Researcher: The binder covers a helical face of an Hpt domain-containing protein from a Paracoccaceae bacterium, where acidic residues border a hydrophobic patch and several arginines.

Target: MISWKRMDELRAELGDDDFEEVVGLFLDEVEGALQRLAATQSASALQEDLHALRGSALNLGMQQLATLCREAETMLERGDPGLPDIAPIAAAFDASRTLLAENRLIATG

Starting minibinder: MSEGEEEEEKKKKRRKRLQKILRILVPRYDDMKRKAREYERRMEELGLEDDPKARRELRDMESEADSLERLIDKVREKLEELDQ

The predicted pose of the binder on its target:
Amino acid sequence: MISWKRMDELRAELGDDDFEEVVGLFLDEVEGALQRLAATQSASALQEDLHALRGSALNLGMQQLATLCREAETMLERGDPGLPDIAPIAAAFDASRTLLAENRLIATG
Amino acid sequence: MSEGEEEEEKKKKRRKRLQKILRILVPRYDDMKRKAREYERRMEELGLEDDPKARRELRDMESEADSLERLIDKVREKLEELDQ
Repeated sequence: MISWKRMDELRAELGDDDFEEVVGLFLDEVEGALQRLAATQSASALQEDLHALRGSALNLGMQQLATLCREAETMLERGDPGLPDIAPIAAAFDASRTLLAENRLIATG
Repeated sequence: MSEGEEEEEKKKKRRKRLQKILRILVPRYDDMKRKAREYERRMEELGLEDDPKARRELRDMESEADSLERLIDKVREKLEELDQ
């Protein structure tokens, strides 16, 4: 779900207050990308938004989210019929955000 | 301390925090860009330009770098706002 090693490395480099700010900026990026994915019906636009989302997920150590994004990108690259289901991607982000809040790595509320 | 002095001190602290964040993010971005270029060069040397796994790995590095760049740009915008 989340790479706690990646989070620990980032926290060690930044200190607690700066870590929280940087994580918040990445989370805002992820939320924006998810909103665009939910509104998108174009395969090329989905690929762009999945690329952006995967990058932010990798920086945050959100391994499940990054894997789901990669799988969706692979489906689009192969030309599989239909569009990838975005619901599991949104669910993985929600789960990862909850774990961050429960471990006090971001603000609750 | 007056309210004007308190606000100026908050701006100084905010600037120092943003500058510290850049000093950590910019080297991470530079390292990721270098790793991606080295990986791409190695793909060419090994004839793996079209290998699906190699392409995905390169794309991951590029995605990670692109995300870092956007964050760096955002932090620089915040710094510019403080300088006005």

Modeller: The binder lays two helices across that face. All structures and outcomes here are in silico predictions, not measurements. Each step mutates the template, the best binder so far.

Researcher: What do R59H and D60S do? On helix 2, R59 forms a salt bridge with target E77, while D60 pairs with target R54 and touches target L58.

Modeller: The ranking is essentially unchanged, so the template stays. H59 hydrogen-bonds to target H51 and E73, and S60 to target R54, perhaps offsetting the lost salt bridges.

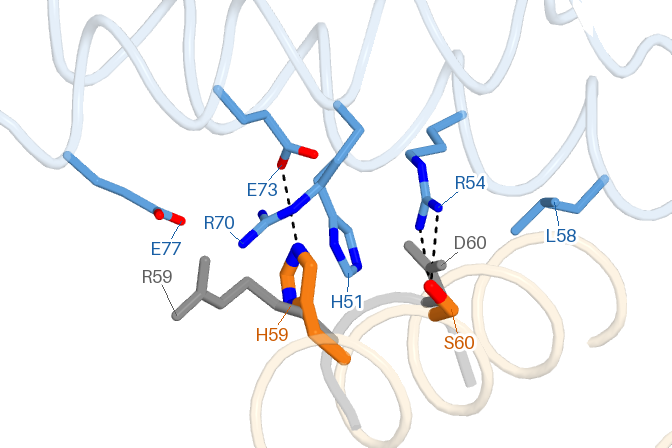
R59H and D60S, old side chains gray and new orange, with target H51, R54, E73 and E77 in blue. The close-ups each come from a single predicted structure, whose polar contacts are dashed; only those that persist from model to model count as bonds in the text.

Researcher: And K74V, where the helix 2 lysine only grazes target L25?

Modeller: It ties with the template and is dropped. Valine also just brushes that leucine, suggesting a peripheral position.

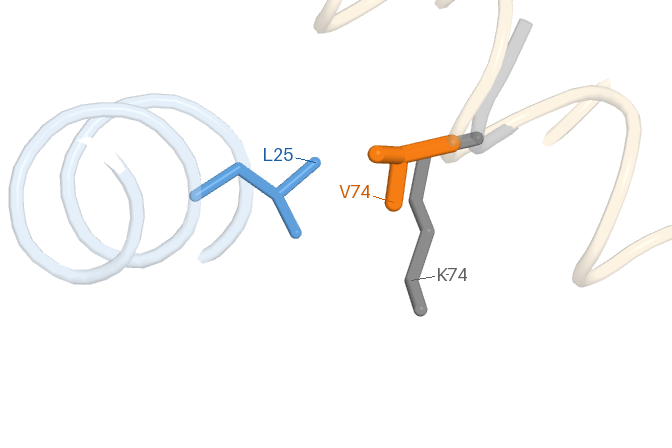
K74V beside target L25.

Researcher: What about K74L at that same spot, with I21V? On helix 1, I21 rests against target D18, E21 and V22.

Modeller: The pair ranks lower. V21 keeps only target V22, while L74 hardly reaches the target. Lost packing at binder position 21 is the likelier cause, though it is not isolated.

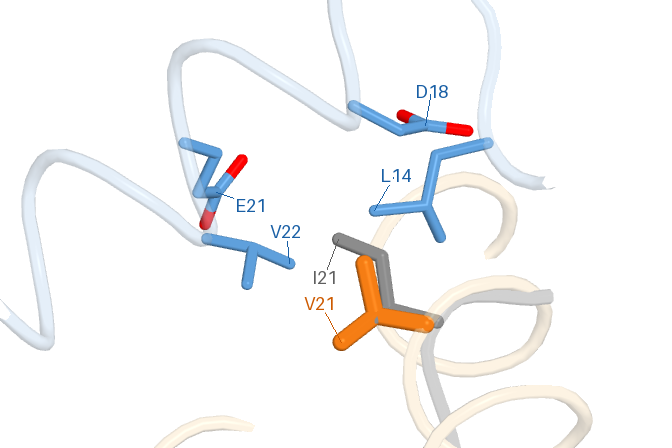
I21V near target D18, E21 and V22.

Researcher: Take R14K, K20Y and D66N. On helix 1, R14 pairs with target E21, and K20 with target D18 and the backbone of target L14. On helix 2, D66 hydrogen-bonds to target H51.

Modeller: They make no real difference and are not kept. K14 preserves the salt bridge, Y20 lies against target L14 and bonds to target E13's backbone, and N66 has no lasting contact. Gains and losses may cancel.

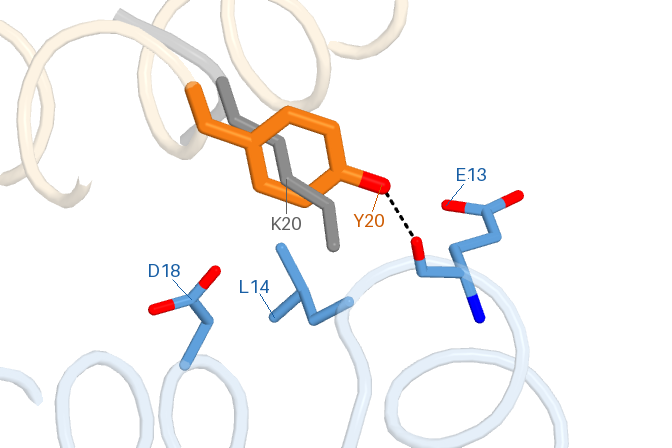
K20Y near target E13, L14 and D18.

Researcher: How does E62R fare? This helix 2 glutamate skims target H51.

Modeller: It ranks level, leaving the template in place. R62 finds no stable partner, so charge here probably matters little.

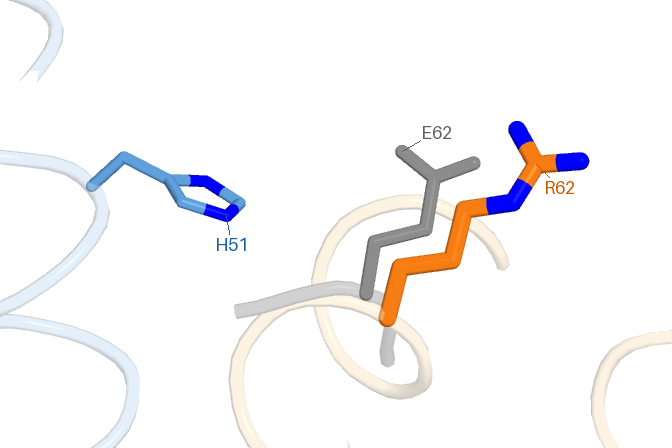
E62R beside target H51.

Researcher: Consider I21S, E64Q and S67K. I21 touches target D18, E21 and V22. On helix 2, E64 pairs with target R6 and contacts target L58 and N59, while S67 sits against target G55 and hydrogen-bonds to target S56.

Modeller: This variant ranks far lower, and the binder cannot be placed reliably, so contacts offer no explanation. Lost hydrophobic packing, a lost salt bridge or a lysine crowding a tight site could each contribute.

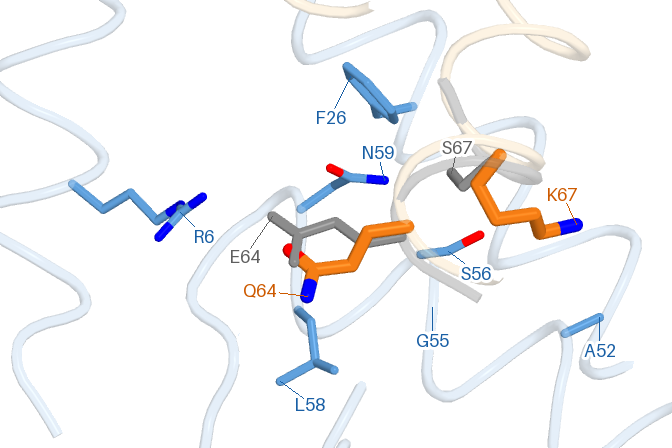
S67K and E64Q near target R6, G55, S56 and N59.

Researcher: What if S67F alone replaces that serine facing target G55 and S56?

Modeller: It underperforms in silico. The ring touches target F26, E29, G55, S56 and N59, but the hydrogen bond disappears, as does binder R59's salt bridge to target E77. Its bulk may shift the helix despite the broader contact.

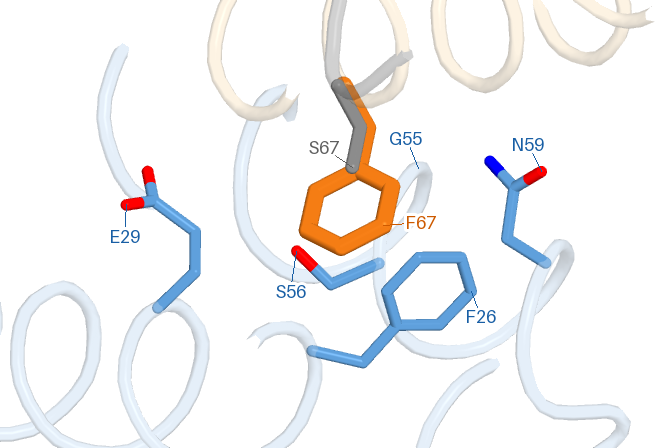
S67F among target F26, E29, G55, S56 and N59.

Researcher: And R56N? This helix 2 arginine lies against target R70, another positive charge.

Modeller: It ranks far higher and becomes the template. N56 hydrogen-bonds to target R54, including through backbone. The likely reason is relief of charge repulsion, helped by a neutral amide that suits an arginine-rich patch.

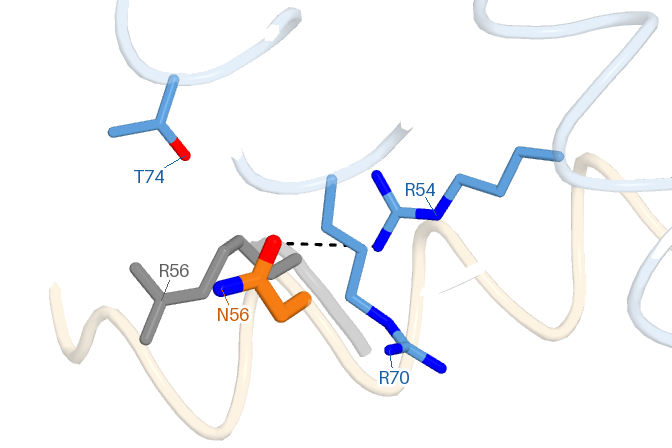
R56N near target R54, R70 and T74.

Researcher: What of R55K, R59D and D66F on helix 2? R55 has no persistent contact, R59 pairs with target E77 beside target R54, and D66 bonds to target H51.

Modeller: Together they rank lower. D59 pairs with target R54 but approaches the negative target E73, F66 leans on target H51 and A52, and K55 stays unengaged. Helix 1 also loses contacts, so repulsion or a shifted fit may be responsible.

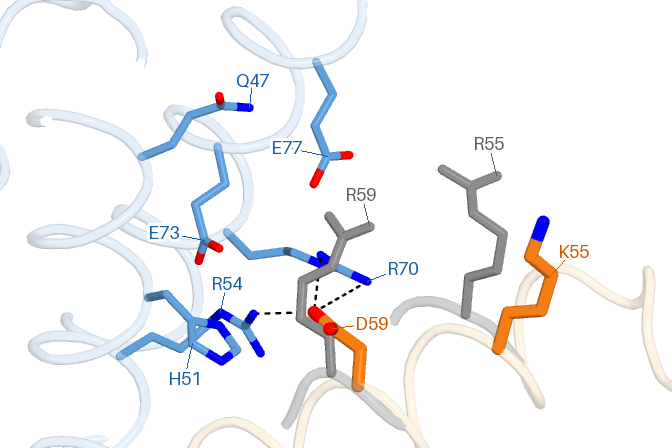
R59D and R55K near target H51, R54, E73 and E77.

Researcher: How about M32Q, at a helix 1 position without a regular target partner?

Modeller: The ranking holds, and so does the template. Q32 is equally unengaged, which probably explains it.

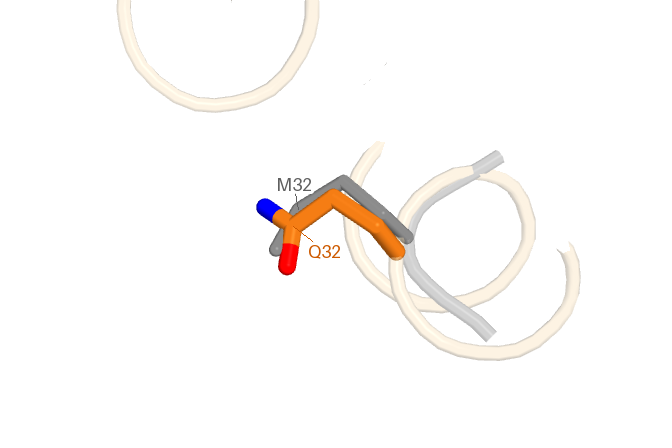
M32Q, with no target residue close enough to draw.

Researcher: Now R28H, S67A and L68M. On helix 1, R28 pairs with target E13 and touches target L10, close to the positive target R6. On helix 2, S67 meets target G55 and S56, and L68 touches target N59.

Modeller: The result is a tie, and none is kept. H28 hydrogen-bonds to target E13, M68 reaches target F26, and A67 still fits against target G55. Small size may matter more there than serine's hydroxyl, though the other mutations could mask a cost.

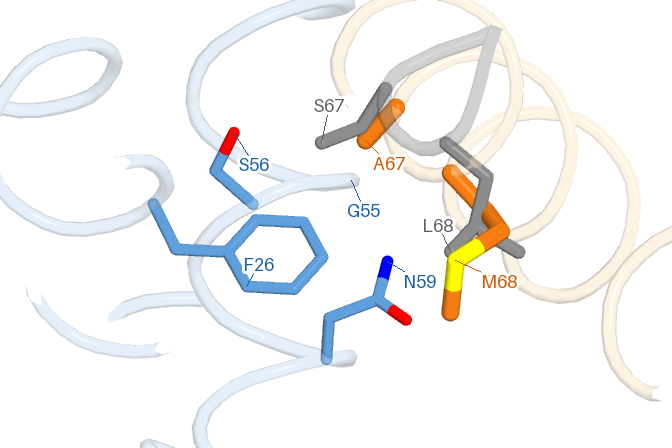
S67A and L68M near target F26, G55, S56 and N59.

Researcher: Suppose R28H comes with I21M, replacing the arginine near target R6, L10 and E13 and the isoleucine on target D18, E21 and V22.

Modeller: This pair outperforms the template in silico and replaces it. H28 hydrogen-bonds to target R6 and E13, and M21 lies along target D18 and E21. Target R6 switches its salt bridge from binder E64 to binder D31. Removing a positive charge near that arginine plausibly helps, but neither mutation can be credited alone.

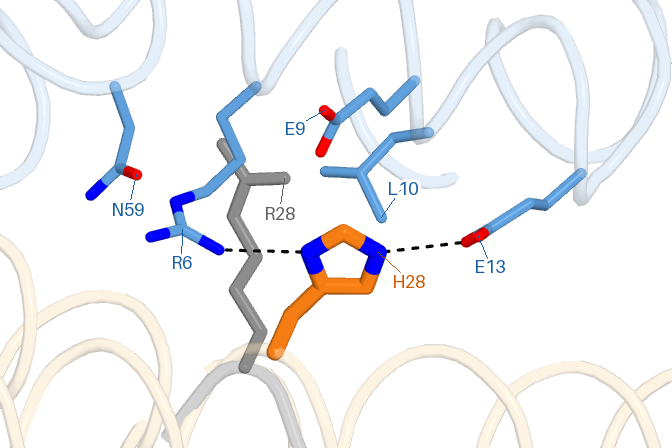
R28H near target R6, L10 and E13.

Researcher: What happens with S63A, L68M and L71V on helix 2? S63 touches target H51, L68 now only brushes target F26 and N59, and L71 contacts target V22, L25 and F26.

Modeller: The set ranks higher and is carried forward. A63 nestles against target H51 and R54, M68 against target F26, and V71 against target L25 and F26. Binder E64 regains target R6. The nonpolar side chains may fit better as a group.

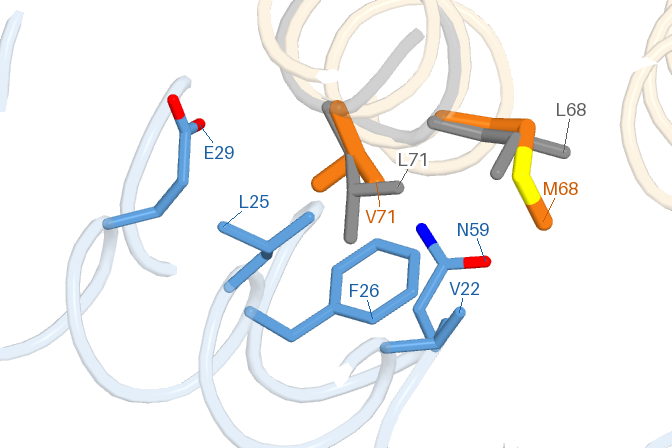
L71V and L68M near target V22, L25, F26 and N59.

Researcher: And D60S by itself? D60 now pairs with target R54 and R70 and touches target L58.

Modeller: It ranks about equally, so D60 stays. Serine hydrogen-bonds to target R54, which may be enough here.

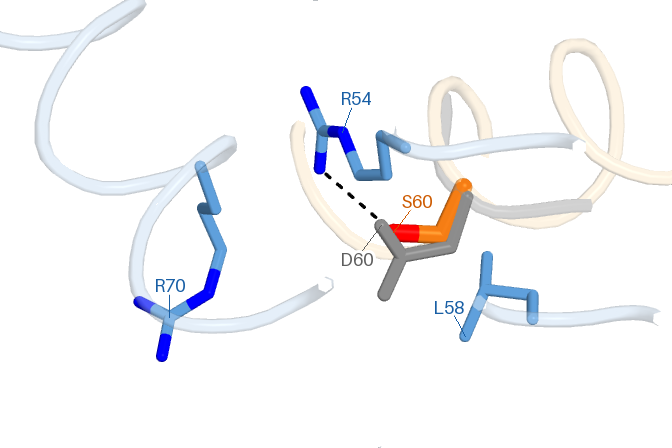
D60S near target R54, L58 and R70.

Researcher: What about S67P with V75I on helix 2? S67 touches target G55 and bonds to target S56, while V75 grazes target L25.

Modeller: In silico, the pair underperforms. I75 gains contact with target L25, but P67 sits on target G55 and S56 without hydrogen bonds, and binder N56 loses its bonds to target R54. Proline distorting the helix is a plausible but unisolated cause.

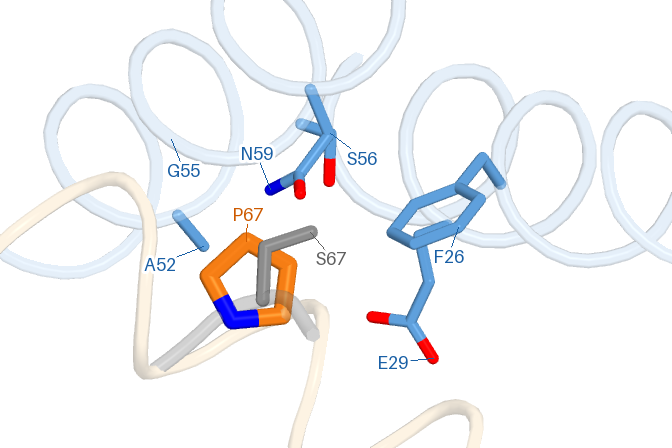
S67P near target F26, G55, S56 and N59.

Researcher: And K20L? K20 pairs with target D18, touches target L14 and bonds to its backbone.

Modeller: No clear change follows, and K20 stays. L20 scarcely reaches target D18, so the lysine's contacts seem dispensable, for reasons the structure leaves unclear.

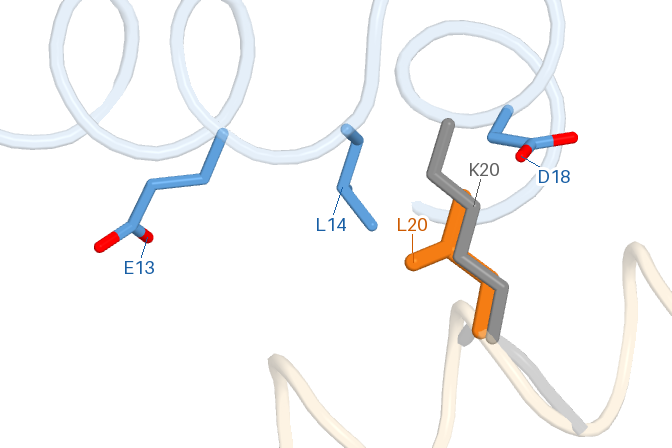
K20L near target E13, L14 and D18.

Researcher: Which design comes out on top?

Modeller: The one carrying R56N, I21M, R28H, S63A, L68M and L71V. It ranks far higher than the start, with a confidently predicted interface.

Final design: MSEGEEEEEKKKKRRKRLQKMLRILVPHYDDMKRKAREYERRMEELGLEDDPKARNELRDMEAEADSMERVIDKVREKLEELDQ

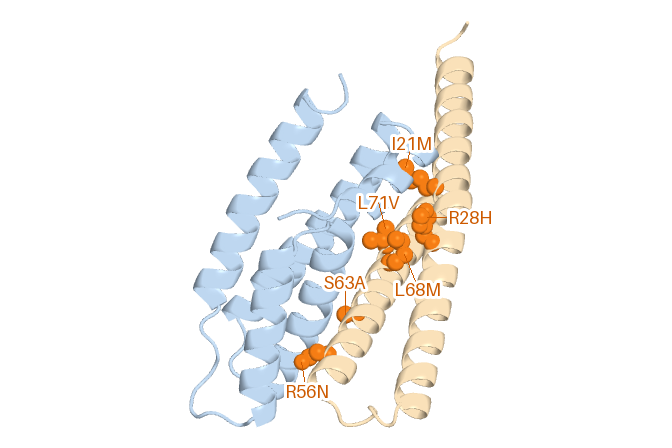
The final complex, target pale blue and binder pale orange, with side chains that differ from the start as orange spheres.

Researcher: So what does this target want from a binder?

Modeller: Most clearly, the predictions favor neutral, polar asparagine over arginine at binder position 56, facing target R54 and R70. Binder H28 may play a similar role beside target R6.

They favor a sizeable hydrophobic side chain at binder position 21 and, as a group, binder A63, M68 and V71, the last two covering the patch around target F26. Binder position 67 does best small, as serine or perhaps alanine, against target G55.

Salt bridges surround this core. Binder R14, R17 and K20 face the acidic stretch at target D18 and E21, binder R59 meets target E73 and E77, binder E64 meets target R6, and binder R70 meets target E29. Not every charge seems essential, since binder positions 20 and 60 tolerate neutral replacements.

The predictions argue against like charges facing each other, against bulky residues or proline at binder position 67 and, more tentatively, against shrinking binder position 21.